User: The target is the RNA-binding S4 domain-containing protein from Sphingorhabdus sp.

Target sequence: MRIDKLLFFLRFAKSRTLAQVWAESGHIRVNSRRVEKASLSIAIGDVITLPKGDAVVTFKLMSMPVRRGPACEAGLCYQLMD

Starting antibody Fv: VH: QVQLQESGPGLVKPSETLSLTCTVSGGSILSLGYSWGWIRQPPGKGLEWIGSINPQLEPSYNPSLKSRVTISVDTSKNQFSLKMNSMTAADTAVYYCARLDIRFDESDPGRYNSYFDYWGQGTLVTVSS VL: QSALTQPPSVSGAPGQRVAISCTGSSANIGSRYGVHWYQQLPRTAPKLLIYGNNLRPSGVPDRFSGSQSGTSASLVITGLQPEDEADYFCQSYDTSLGVQVFGTGTKVTVL

Reply: All structures and binding outcomes here are computed predictions, and none comes from an experiment.

User: Numbering each chain sequentially, heavy as HC and light as LC, what does HC I102D + LC Q100S do?

Reply: HC Ile102, in CDR-H3, lies against target Pro51, Asp54 and Ala55, while LC Gln100 grazes target Asp54. The pair is predicted to diminish binding sharply, and no reliable pose emerges. A carboxylate beside target Asp54 could be repelled, though either edit may contribute.

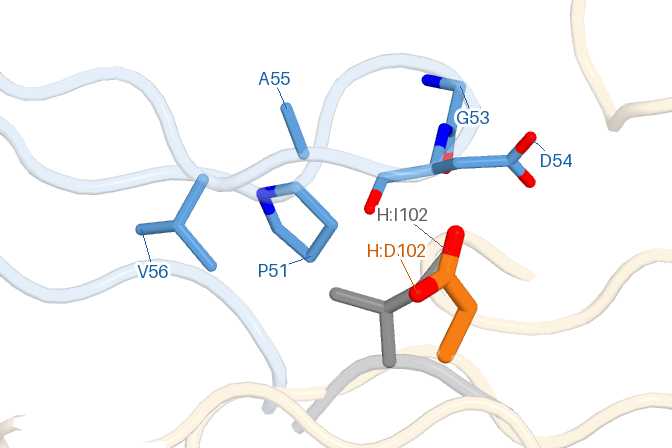
HC I102D is shown near target Pro51, Asp54 and Ala55, with the old side chain gray, the new one orange and target residues blue. Each close-up shows one of several predicted models, with close polar atoms joined by dashes; some don't hold up in repeat predictions, and the text doesn't count them.

User: What about HC I102T + E106D?

Reply: Alongside the Ile102 contacts, this edits Glu106, which forms a salt bridge with target Arg34. The mutant is predicted to be neutral, so the starting design remains the baseline. Thr102 keeps only the contact with target Asp54, while Asp106 pairs with both target Arg29 and Arg34. Threonine may preserve enough of isoleucine's branched shape, or the edits may offset each other.

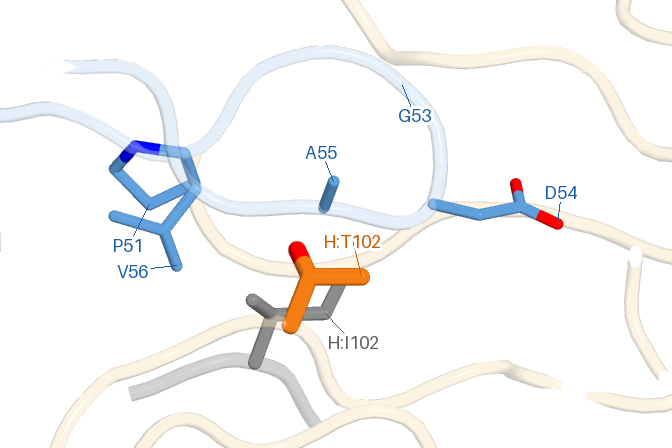
HC I102T is shown with target Pro51, Asp54 and Ala55.

User: How does HC L30W + G33V fare in CDR-H1?

Reply: The Leu30 backbone hydrogen-bonds to target Trp22, and Gly33 skims target His27 and Pro51. Together the edits are predicted to destabilize the complex severely. Trp30 meets target Leu18 and Val33 meets His27, but HC Leu32 loses target His27, Ile28 and Pro51. The added bulk probably pushes this loop out of its seat.

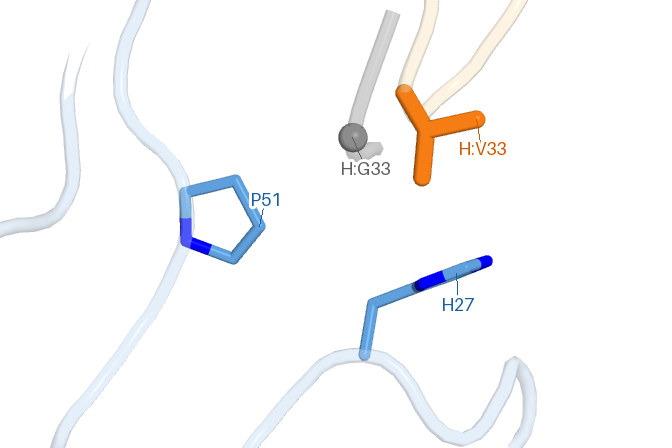
HC G33V is shown beside target His27 and Pro51.

User: And HC I102H alone?

Reply: This replaces the isoleucine touching target Pro51, Asp54 and Ala55, and is predicted to be deleterious. His102 retains only target Asp54, and HC Phe104 loses target Val56. New hydrogen bonds elsewhere apparently do not make up for a flat, polar ring fitting this spot less well.

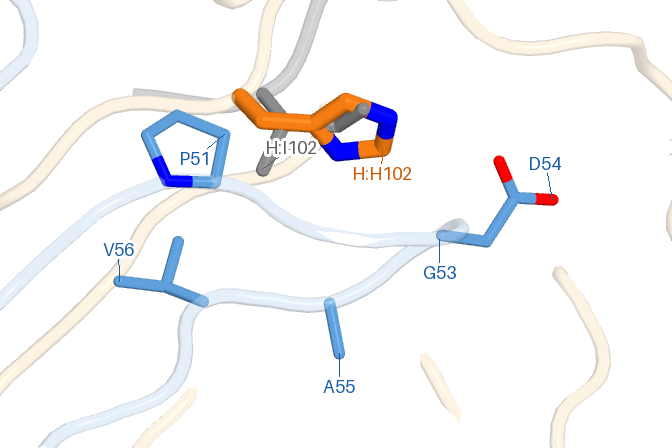
HC I102H is shown among target Pro51, Asp54 and Ala55.

User: What happens with HC S35A + F104Y?

Reply: Ser35 hydrogen-bonds to target Asp54 and the Gly53 backbone, and Phe104 rests on target His27, Arg29, Thr49 and Val56. The combination is predicted to diminish binding greatly, leaving no trustworthy model of the complex. Removing the serine hydroxyl or crowding in a tyrosine hydroxyl could each be responsible.

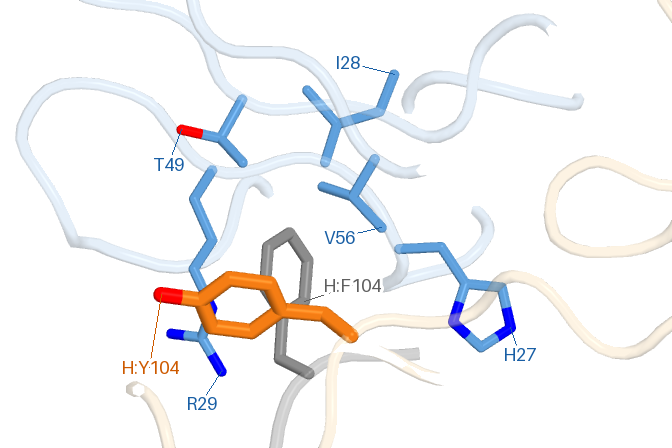
HC F104Y is shown near target His27, Arg29, Thr49 and Val56.

User: What about HC S114T + LC Y93R?

Reply: HC Ser114 hydrogen-bonds to the target Asp54 backbone, and LC Tyr93 lies against target Asp54 and Ala55. This mutant is predicted to boost binding and becomes the baseline. Thr114 only brushes target Asp54, while Arg93 contacts it and hydrogen-bonds to its backbone. A positive side chain plausibly suits that acidic residue, but the pair does not separate the two contributions.

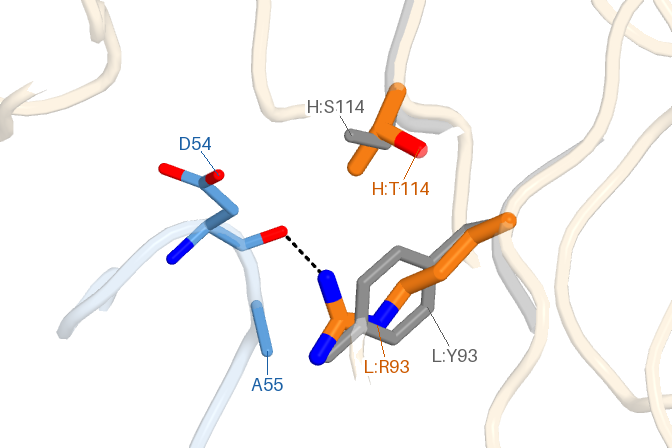
LC Y93R and HC S114T are shown with target Asp54 and Ala55.

User: How does HC L32I + I102L + LC Y33V compare with that?

Reply: HC Leu32 nestles among target Trp22, His27, Ile28 and Pro51, and HC Ile102 touches target Pro51 and Asp54. LC Tyr33 contacts target Ala55 and hydrogen-bonds to the Val56 backbone. The edits are predicted to be highly deleterious, with no dependable pose. Altered branching may spoil the fit, and valine cannot replace tyrosine's reach or hydroxyl, but the cause is unresolved.

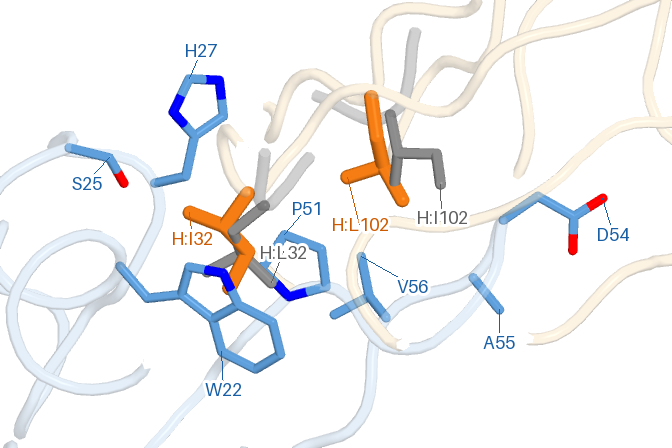
HC L32I and I102L are shown with target Trp22, His27, Pro51 and Asp54.

User: What does HC Q56V do in CDR-H2?

Reply: Gln56 leans on target Trp22. Valine there is predicted to destabilize the complex. It still touches Trp22, but HC Ser35, HC Ser52 and LC Arg93 lose their hydrogen bonds to target Asp54. The short, branched side chain may shift how the neighboring loops sit.

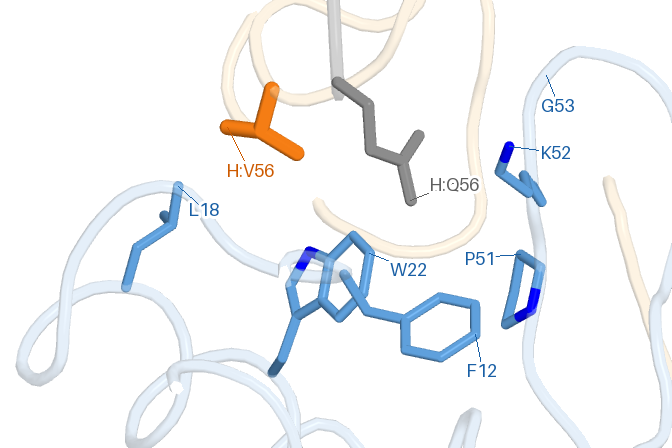
HC Q56V is shown near target Phe12, Trp22 and Lys52.

User: And HC G33S + F104Q?

Reply: Gly33 lightly touches target His27 and Pro51, while Phe104 covers target Arg29, Thr49 and Val56. These edits are predicted to diminish binding substantially. Ser33 hydrogen-bonds to target His27 and Gln104 to Arg29, but the ring's packing disappears and HC Leu32 loses target His27. The new polar contacts seem a poor trade for nonpolar coverage.

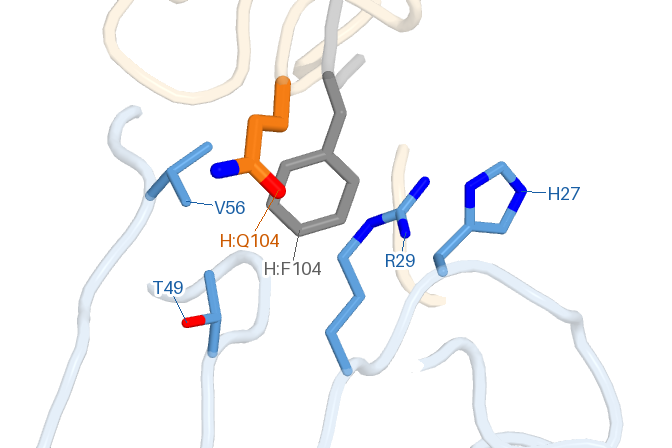
HC F104Q is shown with target Arg29, Thr49 and Val56.

User: How about HC L100I?

Reply: Leu100 sits against target Asp54, and the swap is predicted to be deleterious. Ile100 makes no consistent contact with the target. Branching closer to the backbone probably keeps it from filling the space leucine reaches.

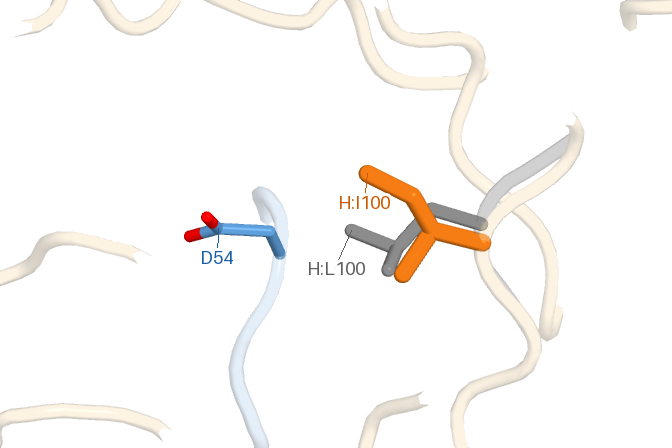
HC L100I is shown beside target Asp54.

User: What follows from HC S52I + Y112L?

Reply: Ser52 hydrogen-bonds to target Asp54, and Tyr112 lies against target Val56. The mutant is predicted to destabilize the complex greatly and yields no credible pose. Isoleucine could crowd the aspartate, and leucine may cover Val56 poorly, but neither edit is isolated.

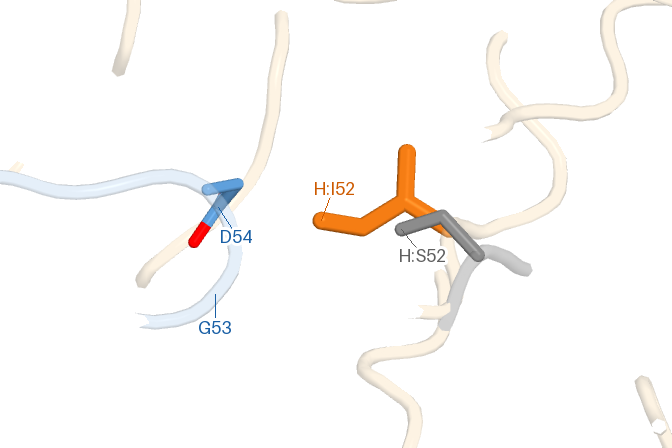
HC S52I is shown near target Gly53 and Asp54.

User: What about HC I102M + F104W?

Reply: Ile102 contacts target Pro51 and Asp54, and Phe104 contacts target Arg29, Thr49 and Val56. This pair is predicted to be strongly deleterious. Met102 loses target Asp54, Trp104 loses Val56, and HC Ser35 and Ser52 no longer hydrogen-bond to target Asp54. Longer or larger side chains may prevent CDR-H3 from settling closely.

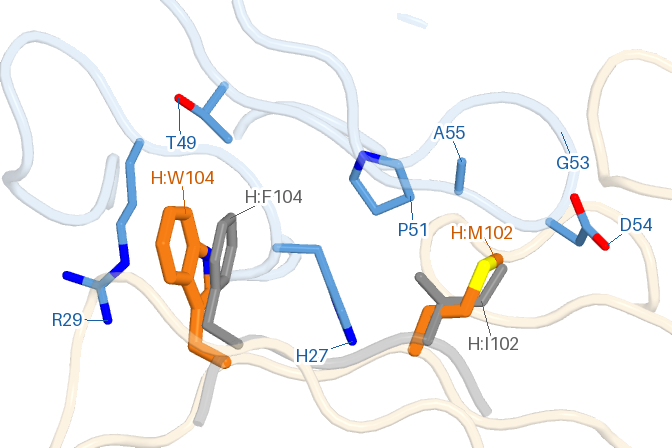
HC F104W and I102M are shown with target Arg29, Thr49, Pro51 and Asp54.

User: Does HC D108N change anything?

Reply: Asp108, in CDR-H3, has no persistent contact with the target. The edit is predicted to stabilize the complex and joins the baseline. Asn108 also stays clear, but HC Ile102 regains target Ala55 and HC Phe104 regains target His27. An indirect effect on the loop is possible, though the contacts do not reveal how.

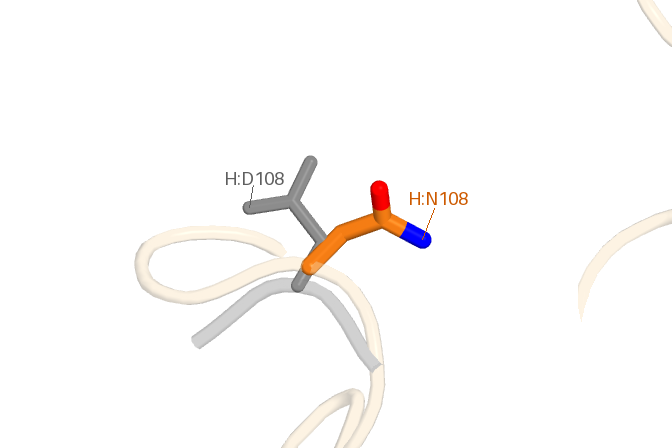
HC D108N is shown with no target residue close enough to draw.

User: What if HC T114S restores the original serine?

Reply: Thr114 makes only glancing contact with target Asp54. The reversal is predicted to diminish binding. Ser114 touches that residue just as lightly, so contacts do not explain the difference. Threonine does contribute in this background, perhaps because its methyl group steadies the loop.

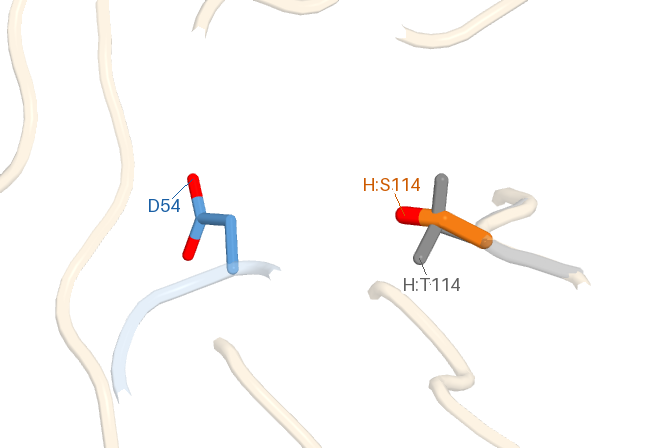
HC T114S is shown next to target Asp54.

User: And HC S31P + LC Y33F?

Reply: HC Ser31 grazes target Trp22, while LC Tyr33 touches target Ala55 and hydrogen-bonds to the Val56 backbone. Together they are predicted to destabilize the complex. Phe33 keeps Ala55 but lacks the hydrogen bond, Pro31 loses touch with the target, and HC Leu30 loses its bond to target Trp22. Both the missing hydroxyl and a proline-altered loop could matter.

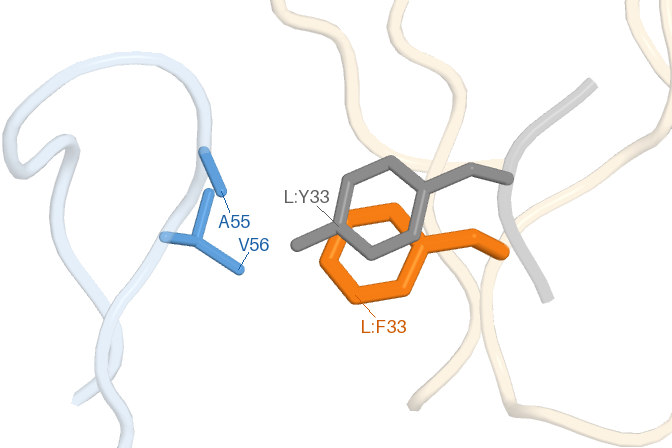
LC Y33F is shown with target Ala55 and Val56.

User: How does HC G33D + L57M fare?

Reply: Gly33 skims target His27 and Pro51, and Leu57 rests against target Lys14. The mutant is predicted to diminish binding steeply. Asp33 hydrogen-bonds to target His27, Met57 makes no lasting contact, and HC Leu32 loses target Ile28 and Pro51. Each Gly33 replacement costs Leu32 some contacts, suggesting little room here, although each comes with another edit.

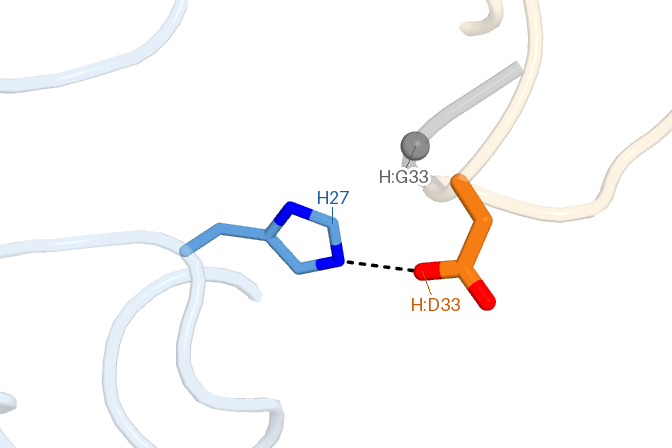
HC G33D is shown beside target His27, with the old binder overlaid on the new pose.

User: What about HC F104I + T114S?

Reply: Phe104 spans target His27, Arg29, Thr49 and Val56, and Thr114 brushes target Asp54. The pair is predicted to be deleterious. Ile104 keeps those contacts except His27, Ser114 still brushes Asp54, and HC Glu106 loses a salt bridge to target Arg29. Since T114S alone is also unfavorable, the isoleucine's own effect is uncertain.

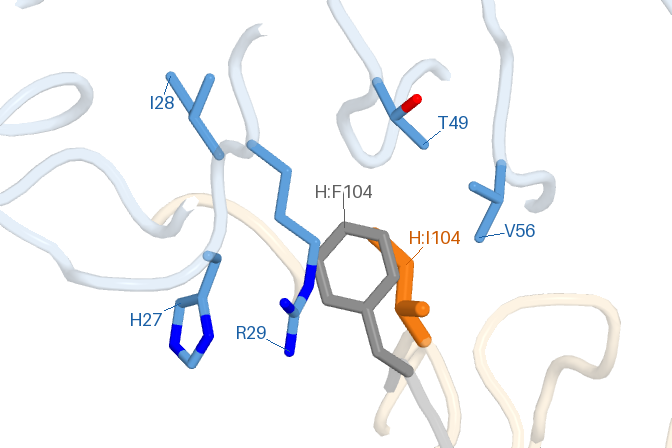
HC F104I is shown with target His27, Arg29, Thr49 and Val56.

User: What does HC I29L + N54D + LC R32K do?

Reply: HC Ile29 has no regular target contact, HC Asn54 lies against target Gly53, and LC Arg32 hydrogen-bonds to the target Asp82 backbone. The combination is predicted to boost binding and becomes the baseline. Leu29 stays off the target, Lys32 only grazes Asp82, and HC Asp54 adds a hydrogen bond to the target Gly53 backbone.

Target Asp54 trades its hydrogen bonds with HC Ser35 and Ser52 for a salt bridge with LC Arg93, a backbone hydrogen bond with LC Gln100 and contact with HC Trp49. This rearrangement may explain the gain, but no single edit can take credit.

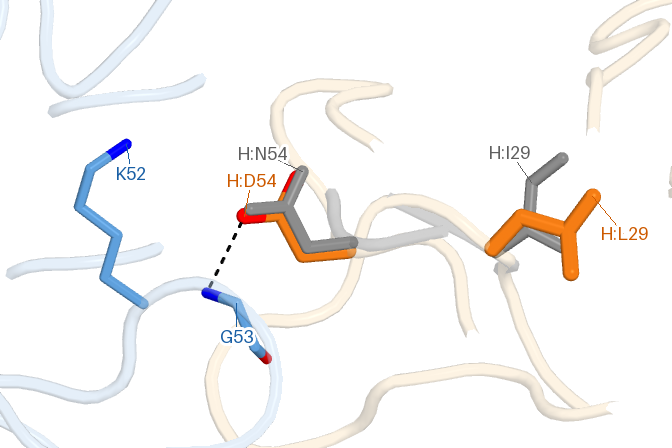
HC N54D and I29L are shown with target Lys52 and Gly53.

User: Which design is best overall?

Reply: The design carrying HC I29L + N54D + D108N + S114T and LC R32K + Y93R is predicted to bind far better than the start, with a confidently modelled interface.

Final sequences: VH: QVQLQESGPGLVKPSETLSLTCTVSGGSLLSLGYSWGWIRQPPGKGLEWIGSIDPQLEPSYNPSLKSRVTISVDTSKNQFSLKMNSMTAADTAVYYCARLDIRFDESNPGRYNTYFDYWGQGTLVTVSS VL: QSALTQPPSVSGAPGQRVAISCTGSSANIGSKYGVHWYQQLPRTAPKLLIYGNNLRPSGVPDRFSGSQSGTSASLVITGLQPEDEADYFCQSRDTSLGVQVFGTGTKVTVL

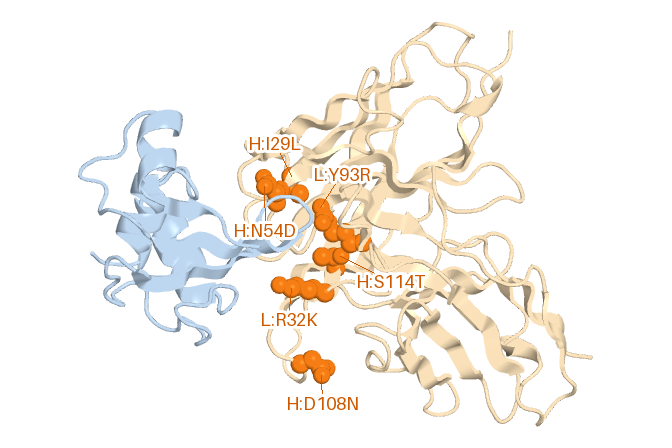
The final complex is shown with the target pale blue, the binder pale orange and side chains that differ from the start as orange spheres.

User: What does this target want from a binder?

Reply: The predictions favor enclosing target Gly53 and Asp54 with both polar partners and close packing. LC Arg93 supplies positive charge, LC Gln100, HC Ser35 and HC Asp54 supply hydrogen bonds, and HC Leu100 and Ile102 supply aliphatic surfaces. HC 102 seems to suit a compact, beta-branched side chain, whereas HC 100 prefers leucine to isoleucine.

Around target Trp22 and His27, they favor HC Leu32 with glycine beside it, and glutamine over valine at HC 56. HC Phe104 covers target His27, Arg29 and Thr49, an acid at HC 106 pairs with target Arg29 and Arg34, and HC Tyr112 and LC Tyr33 hold target Val56. HC Asn108 and Thr114 help despite little or no direct contact.

The predictions argue against histidine at HC 102. More tentatively, since the evidence comes from combined edits, they disfavor crowding CDR-H1, putting an acid at HC 102, enlarging HC Phe104 or making it polar, and removing the hydroxyl of LC Tyr33.